The starting design is an antibody Fv set against two helices of an Mth938-like domain-containing protein from unclassified Gammaproteobacteria.

Target: MELTLQSIKSALFIKNYEDHSLYIGDKIYSGNILITNVVEKWNYNDKDSLDISHFKGVVSYEPEIIIYGTGMNLNIPESNIIYDIQKQGIGFEFMITESACKTFNLLVSENRKVAAVLVL

Starting design: VH: EVKLHQSGAELVNPGASVKISCKAPGYTRRNGAVEWVKQRPGHGLEWIGEIFQGNGQTNYNEKFKDKATFTADTSSNTAYMQLSSLTSDDSAVYYCAKIYDKYWGQGTTVTVSS VL: DIELTQSPSSMYASLGERVTITCKASQDIKENLNWFQQKPGKSPKTLIYHADLLRDGVPSRFSGSGSGQDYSLIISSLEFEDMGIYYCLQHKSISGTFGGGTKLELK

Folding the sequences together gives this model.
């Protein structure tokens, strides 16, 4: 309950993003990541075209909203990806990864069921 | 209780209109798309179109754009489909669905008398 | 329009048999494919979404696979309650398209 919620918030809190590395809890991540109730590798190579198959992990989590961090530069996903996610009743926002980290932390602090997919 | 509930069967004259309701009681998510599907006796499924509950945006299969009109009432979590200028080809079972939420209505049979 | 061709249109199978139903799209649909089961007199039931994601409450003997234009629904060991008609649906385009259906009957 309260202790469990605080443990989840602490385990998922993004402390820092710098030099293509993400600092979450006591761990450092490099390479693209997926955050649900756990932190794991995102099986998306940002040299490839983004499509709906890259979102299966976060979609199956059934979050209220997905935050897509596009890396150091803004990358606008194709409209069919946004359409497919929204059709399922899932919110979708995209922004550069620095902004995505801040937005994710805010939503988690508000007890929202949020997921993130981040290009580092 | 977790199913979509549709209005009852309709028997109507050619040229008339009908309005089918689709209510989603007990939902926590009141967004996403409600989709409408037609099934004539002995035939497969046809996608008619959809309405996004949150903002009222609609998309129609071109075949049905002059036949069907979608509306929604978010306060009651109810979507509607109106079928106009009915002919015998419109006699079918009509389903509403939130396909990704695995919810389907029980179907509404529309019979157009001749 | 994106057309979906289901094969076979009907089939007989024995209890415990592995069943494979296919859905071929007229163009690459990028795994935007759903599978449904419809029993006589009942509404369709969603089995699979996004080609291979199993809906909650659907038995694990059901699975989906495929990419591009070629997709399959697999029942690893057929059970009596699996009889019915199976449909695929694509939503790569905004105007979704159903396949023609596959009727599965007990041998």
């Amino acid at each position: 309950m309260e202790l469990t919620l605080q443990s989840i918030k602490s385990a998922l809190f993004i402390k820092n993003y710098e030099d293509h590395s993400l600092y979450i809890g006591d761990k450092i991540y490099s390479g693209n990541i997926l955050i649900t109730n756990v932190v794991e590798k995102w099986n998306y190579n940002d040299k490839d075209s983004l499509d709906i198959s890259h979102f299966k992990g976060v979609v199956s989590y059934e979050p209220e909203i997905i935050i897509y961090g596009t890396g150091m530069n803004l990358n606008i996903p194709e409209s069919n990806i946004i359409y497919d996610i929204q059709k399922q009743g899932i919110g979708f926002e995209f922004m550069i990864t620095e902004s995505a980290c801040k937005t994710f932390n805010l939503l988690v602090s508000e007890n929202r069921k949020v997921a993130a997919v981040l290009v580092l | 209780e977790v199913k979509l509930h549709q209005s009852g069967a309709e028997l109507v004259n050619p040229g008339a209109s009908v309005k089918i309701s689709c209510k989603a009681p007990g939902y926590t998510r009141r967004n996403g798309a409600v989709e409408w599907v037609k099934q004539r006796p002995g035939h497969g499924l046809e996608w008619i179109g959809e309405i996004f509950q949150g903002n009222g945006q609609t998309n129609y299969n071109e075949k049905f754009k002059d036949k069907a009109t979608f509306t929604a009432d978010t306060s009651s979590n109810t979507a509607y489909m109106q079928l106009s200028s009915l002919t015998s080809d419109d006699s079918a079972v009509y389903y509403c669905a939130k396909i990704y939420d695995k919810y389907w209505g029980q179907g509404t049979t529309v019979t157009v008398s001749s | 329009d994106i057309e979906l061709t289901q094969s076979p249109s009907s089939m007989y199978a024995s209890l415990g048999e592995r069943v494979t139903i296919t859905c071929k799209a007229s163009q690459d649909i990028k795994e935007n494919l759903n599978w449904f089961q419809q029993k006589p007199g009942k509404s369709p039931k969603t089995l699979i979404y996004h080609a291979d994601l199993l809906r909650d409450g659907v038995p694990s003997r059901f699975s989906g696979s495929g990419s591009g234009q070629d997709y399959s629904l697999i029942i690893s060991s057929l059970e009596f309650e699996d009889m019915g008609i199976y449909y695929c649906l694509q939503h790569k385009s905004i105007s979704g398209t159903f396949g023609g259906g596959t009727k599965l009957e007990l041998k």

Structures and binding outcomes alike are computed predictions, not measurements. Antibody residues carry H: or L: and are numbered sequentially along each chain; unprefixed residues are the target's.

On one helix, Lys87 forms salt bridges with H:Glu35 and H:Glu50, while H:Phe52 and L:Ile94 rest on Tyr83 and H:Tyr100 lies against Lys87 and Gln88. On the other, Lys56 pairs with L:Glu31 and L:Asp52. L:His50 reaches both helices, and CDR-H1 meets the loop at Gly89.

## Variant 1

H:A33T/L:I94P comes out far ahead in the prediction and becomes the best design so far. H:Thr33 in CDR-H1 keeps the alanine's backbone hydrogen bond and packing with Lys87, while L:Pro94 gives up the isoleucine's contact with Tyr83. Nearby in CDR-L3, L:His91 and L:Ser93 gain backbone hydrogen bonds with Lys87 and Asp84, though H:Glu35 loses its salt bridge and H:Glu50 leaves Tyr83. Proline may set the loop favorably, but the two mutations cannot be separated.

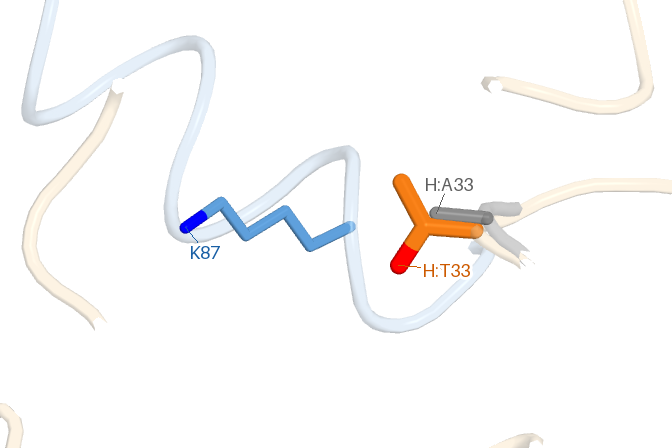
H:A33T beside Lys87, with the old side chain gray, the new one orange and the target's residues blue. Each close-up shows one of several predicted models, with close polar atoms joined by dashes; the text follows the consensus of the predictions, so the two can differ.

## Variant 2

H:G32S/H:Y100S/L:D52G is expected to be a much weaker binder and is dropped. No reliable pose emerges, so only the old contacts can guide us. The variant removes the ring lying on Lys87 and Gln88, deletes a salt bridge to Lys56, and adds a side chain where H:Gly32 skims the helix end. Any of these could contribute.

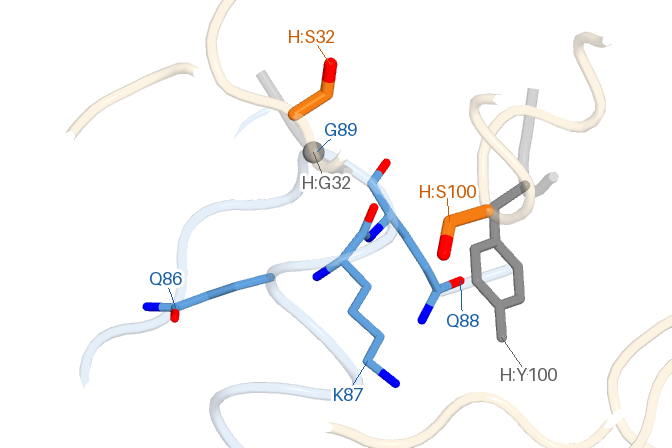
H:Y100S and H:G32S laid onto the earlier pose, with Gln86, Lys87, Gln88 and Gly89.

## Variant 3

With L:S93K, the design falls behind in the prediction, and the serine stays. It packs on Asn80 and hydrogen-bonds to Asp84 and Lys87, whereas the lysine only grazes Asn80 and Tyr83. H:Glu50 returns to Tyr83 without making up the difference. A long, positive side chain probably suits this spot beside Lys87 poorly.

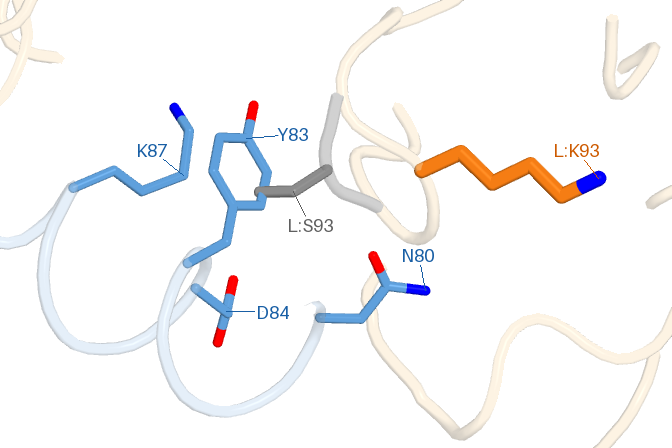
L:S93K with Asn80, Tyr83, Asp84 and Lys87.

## Variant 4

H:G32E/L:H91Y/L:S93A lands far behind in the prediction, with no dependable pose, and is discarded. L:His91 and L:Ser93 both hydrogen-bond to Lys87 in the best design so far. Tyrosine may crowd that site, alanine has no hydroxyl to offer, and glutamate puts bulk and charge in place of the CDR-H1 glycine. The blame cannot be assigned.

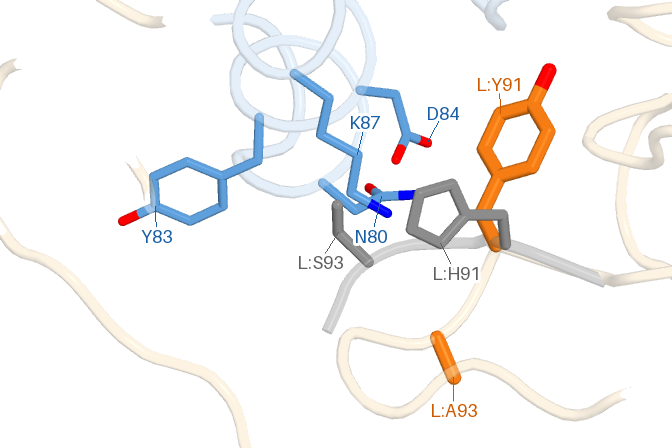
L:H91Y and L:S93A laid onto the earlier pose, with Asn80, Tyr83, Asp84 and Lys87.

## Variant 5

H:I99N is expected to be a stronger binder and is carried forward. The CDR-H3 isoleucine has no lasting contact with the target, but asparagine packs on Gln88, plausibly because a compact amide suits this polar helix end. H:Lys102 takes over the Glu62 salt bridge from L:Arg55, while CDR-L3 loses some contact with Asp84 and Lys87.

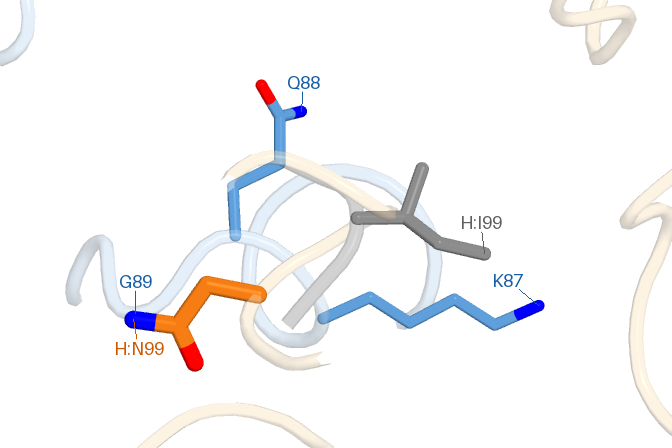
H:I99N with Lys87, Gln88 and Gly89, the old binder laid onto the new pose.

## Variant 6

The prediction puts H:E50D/H:Y100A/L:R55V far behind, and it is set aside without a trustworthy pose. Aspartate keeps the charge that pairs with Lys87 but has less reach, and alanine removes most of the packing surface facing Lys87 and Gln88. L:Arg55 is by now only brushing Glu62. Thinning the support around Lys87 from two sides is a plausible cause.

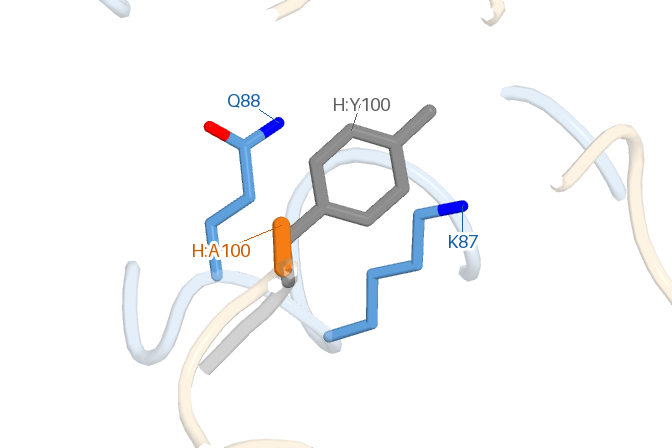
H:Y100A with Lys87 and Gln88.

## Variant 7

L:D52Y alone gives what is expected to be a far weaker binder, so the aspartate remains. Tyrosine trades the salt bridge to Lys56 for packing and a hydrogen bond with Ser53. L:Glu31 also loses Lys56, H:Glu50 loses Lys87, and H:Arg29 lets go of the Gly89 backbone. This CDR-L2 charge pair seems to help position the whole Fv.

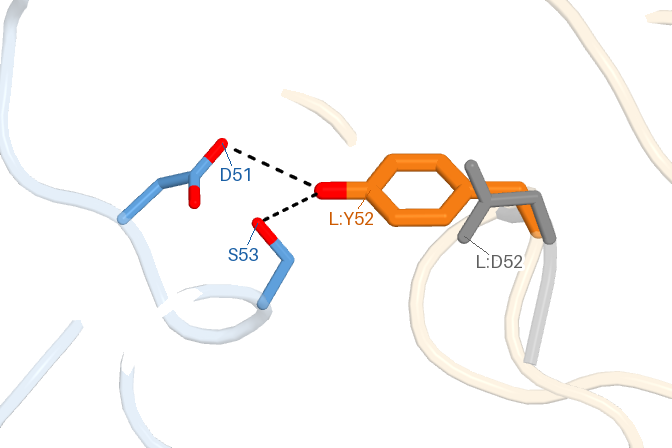
L:D52Y with Asp51 and Ser53, the old binder laid onto the new pose.

## Variant 8

H:Y100N/L:S93G/L:S95T moves ahead in the prediction and is now the best design so far. H:Asn100 still packs on Lys87 and Gln88, so a ring is not required there. L:Ser93 has come to rest on Tyr83, which glycine scarcely reaches, and L:95 has no consistent contact before or after. H:Glu35 recovers its salt bridge to Lys87 as L:His91 loses a backbone hydrogen bond there. These small exchanges do not clearly explain the gain.

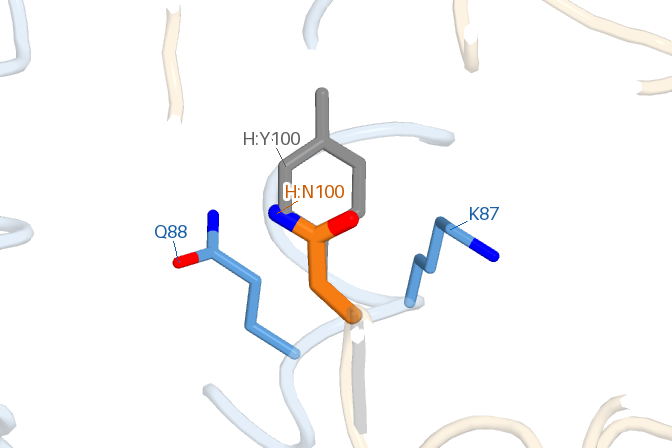
H:Y100N with Lys87 and Gln88.

## Variant 9

L:N32V/L:H50W/L:L54R/L:H91S is expected to bind more strongly, and all four mutations are kept. L:His50 hydrogen-bonds to Asp84 and Gln88, whereas tryptophan spreads across both helices, packing on Ile52, Phe55, Lys56, Val59, Asp84, Ile85 and Gln88 and retaining the backbone hydrogen bond with Lys56. L:Val32 packs on Ile52 and Asp84, which asparagine only skirts.

L:Ser91 exchanges the histidine's Asp84 bond and Lys87 packing for a backbone hydrogen bond with Lys87, and L:54 stays out of contact. H:Asn59 gains a bond to Tyr83, and H:Glu35 again loses Lys87. Covering the hydrophobic patch between the helices is the likeliest benefit, although no mutation is isolated.

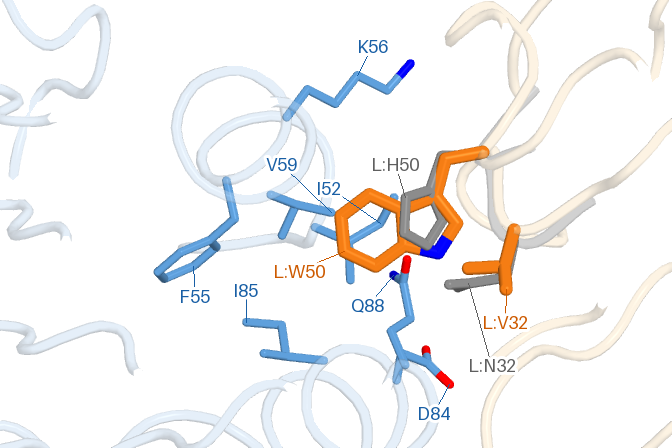
L:H50W and L:N32V with Ile52, Phe55, Lys56, Val59, Asp84, Ile85 and Gln88.

## Variant 10

H:G32Y/L:Y49E comes out a long way behind in the prediction and is not kept. H:Tyr32 makes no more than the glycine's glancing contact with Gln86, Lys87 and Gly89. In the framework, L:Glu49 replaces a lightly touching tyrosine with a negative charge near Glu62, where repulsion is likely. H:Glu50 loses its salt bridge and H:Asn31 leaves Gly89, and a new pairing of L:Lys30 with Asp51 does not compensate.

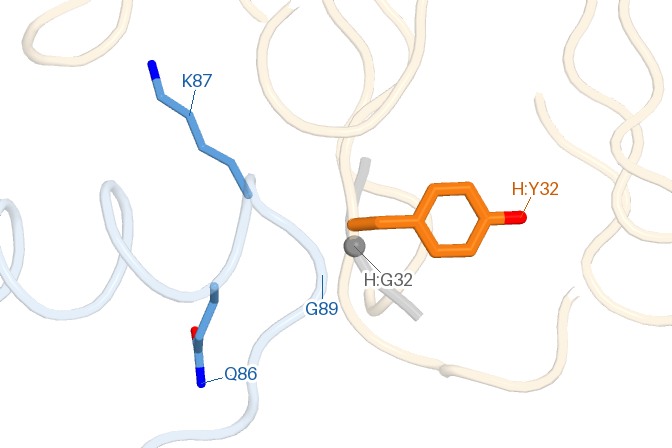
H:G32Y with Gln86, Lys87 and Gly89.

## Variant 11

H:E50F comes out about level in the prediction, so the best design so far stands. The CDR-H2 glutamate packs on and hydrogen-bonds to Tyr83 and forms a salt bridge with Lys87; phenylalanine simply packs on both. Nonpolar contact can apparently stand in for the polar bonds, provided the side chain reaches these residues.

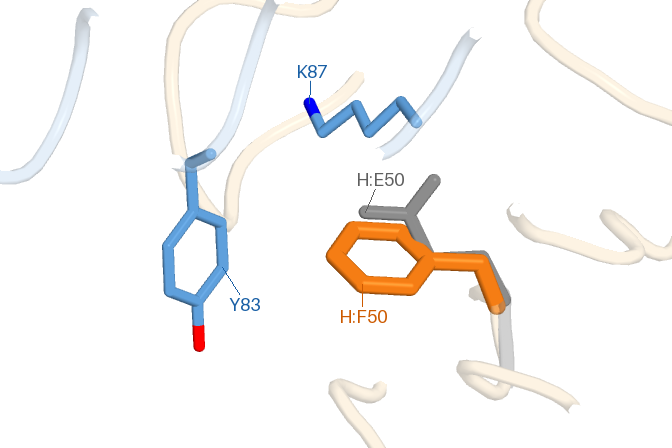
H:E50F with Tyr83 and Lys87.

## Variant 12

A much weaker binder is expected from H:R29F/L:W50H/L:P94I, which is rejected. H:Arg29 hydrogen-bonds to the backbone of Glu62, Pro63 and Gly89 and packs on Glu64; phenylalanine keeps none of this. L:His50 retains the backbone bond with Lys56 but loses the tryptophan's broad packing. L:Ile94 misses Tyr83, on which the proline now rests. Each mutation strips contacts, so the cost may be shared.

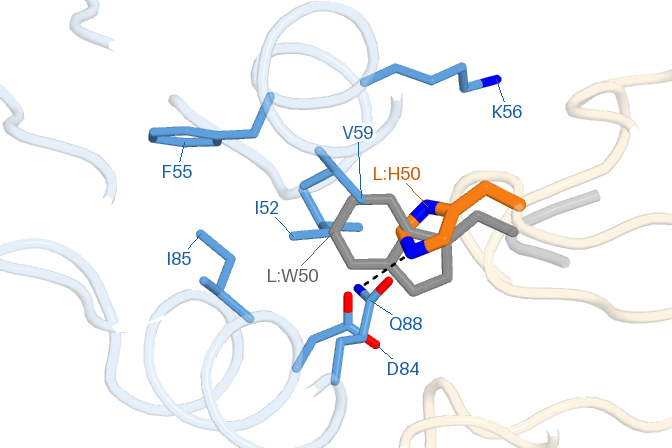
L:W50H with Ile52, Phe55, Lys56, Val59, Asp84, Ile85 and Gln88.

## Variant 13

H:E50L/H:F52Y/L:Y49Q/L:D52N falls behind in the prediction and goes no further. H:Leu50 only brushes Lys87, offering neither the glutamate's bonds nor a ring's packing. H:Tyr52 holds Tyr83 and Lys87 but loses Gln86, and L:Gln49 merely grazes Gln88. L:Asn52 reduces the Lys56 salt bridge to a neutral hydrogen bond. Several modest losses probably add up.

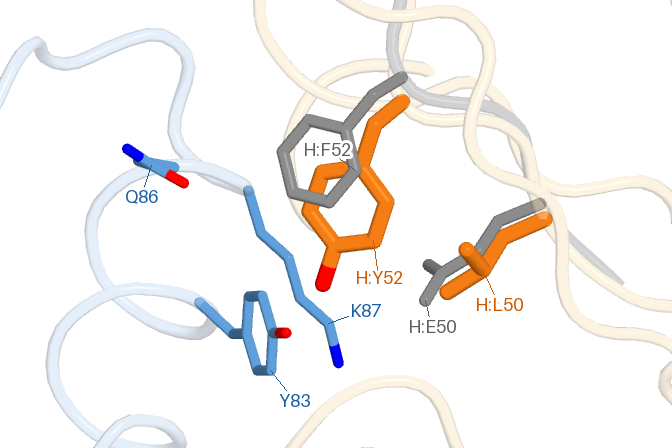
H:F52Y and H:E50L with Tyr83, Gln86 and Lys87.

## Variant 14

H:E50L/H:N99Y is expected to be a weaker binder and is also dropped. Leucine again gives up the glutamate's bonds, this time just touching Tyr83. H:Tyr99 extends the asparagine's packing from Gln88 to Gly89, but L:Trp50 loses Gln88. The larger ring may compete with the tryptophan, though the leucine could account for the result by itself.

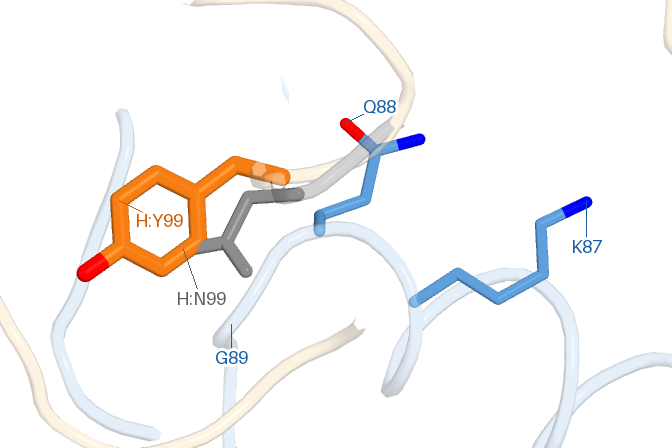
H:N99Y with Lys87, Gln88 and Gly89.

## Variant 15

The prediction places H:F52Y/H:N99V/L:Y49S behind, leaving the best design so far unchanged. H:Tyr52 keeps Tyr83 and Gln86 but loses Lys87, H:Val99 packs on Gln88 as asparagine does, and L:Ser49 loses even the tyrosine's faint contacts. L:Trp50 slips off Phe55 and Asp84, and L:Val32 off Asp84. Perhaps L:Tyr49 braces the neighboring tryptophan, but that is not tested alone.

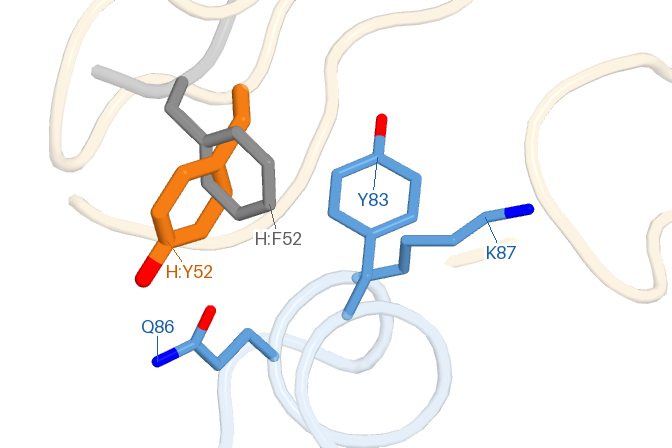
H:F52Y with Tyr83, Gln86 and Lys87.

## Variant 16

With L:K30P/L:E31M/L:L53F/L:P94V, a weaker binder is expected, and none of the mutations is kept. L:Pro30 grazes Ile52 as the lysine does, L:Phe53 matches the leucine's packing on Lys56 and Ser60, and L:Val94 still meets Tyr83. The clearest loss is the Lys56 salt bridge, which uncharged L:Met31 cannot form. L:Trp50 also leaves Phe55 and Ile85, and H:Thr33 loses a hydrogen bond to the Lys87 backbone.

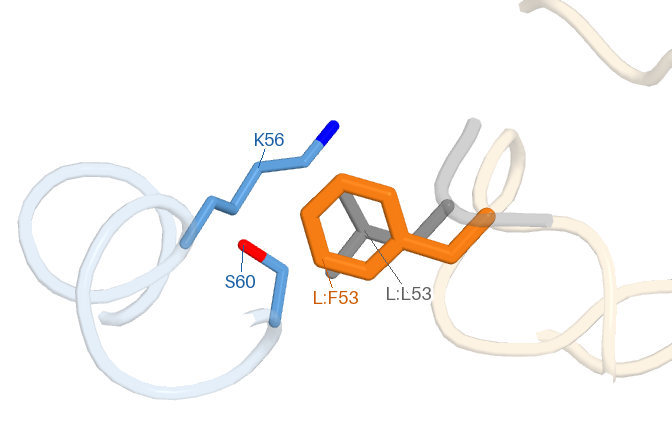
L:L53F with Lys56 and Ser60.

## What the predictions favor

The best design overall is variant 9, which comes out far ahead of the start in the prediction, with a confidently modelled interface. It carries H:A33T/H:I99N/H:Y100N and L:N32V/L:H50W/L:L54R/L:H91S/L:S93G/L:I94P/L:S95T.

Final design: VH: EVKLHQSGAELVNPGASVKISCKAPGYTRRNGTVEWVKQRPGHGLEWIGEIFQGNGQTNYNEKFKDKATFTADTSSNTAYMQLSSLTSDDSAVYYCAKNNDKYWGQGTTVTVSS VL: DIELTQSPSSMYASLGERVTITCKASQDIKEVLNWFQQKPGKSPKTLIYWADLRRDGVPSRFSGSGSGQDYSLIISSLEFEDMGIYYCLQSKGPTGTFGGGTKLELK

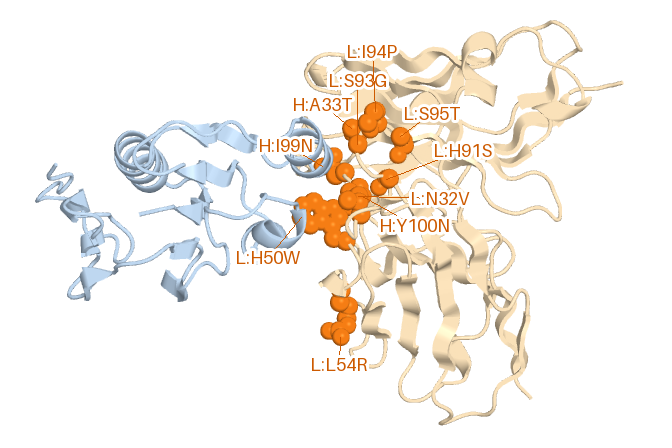
The final complex, with the target pale blue, the binder pale orange and the side chains that differ from the start as orange spheres.

The predictions favor a broad aromatic at L:50 on the hydrophobic patch between the helices, with valine alongside at L:32. They favor acids at L:31 and especially L:52 to pair with Lys56. Around Tyr83 and Lys87, they favor phenylalanine at H:52 and either glutamate or phenylalanine at H:50, with threonine at H:33 and small residues at L:91 and L:93 making backbone hydrogen bonds, and proline at L:94 against Tyr83. Asparagines at H:99 and H:100 suit Gln88, while H:Arg29 reaches the loop backbone and H:Lys102 pairs with Glu62.

The clearest things to avoid are tyrosine at L:52 and lysine at L:93, each tested alone. The evidence from combined mutations is less certain, but it argues against replacing H:Gly32 or L:Tyr49, adding negative charge near Glu62, putting leucine at H:50, and trimming H:100 to serine or alanine.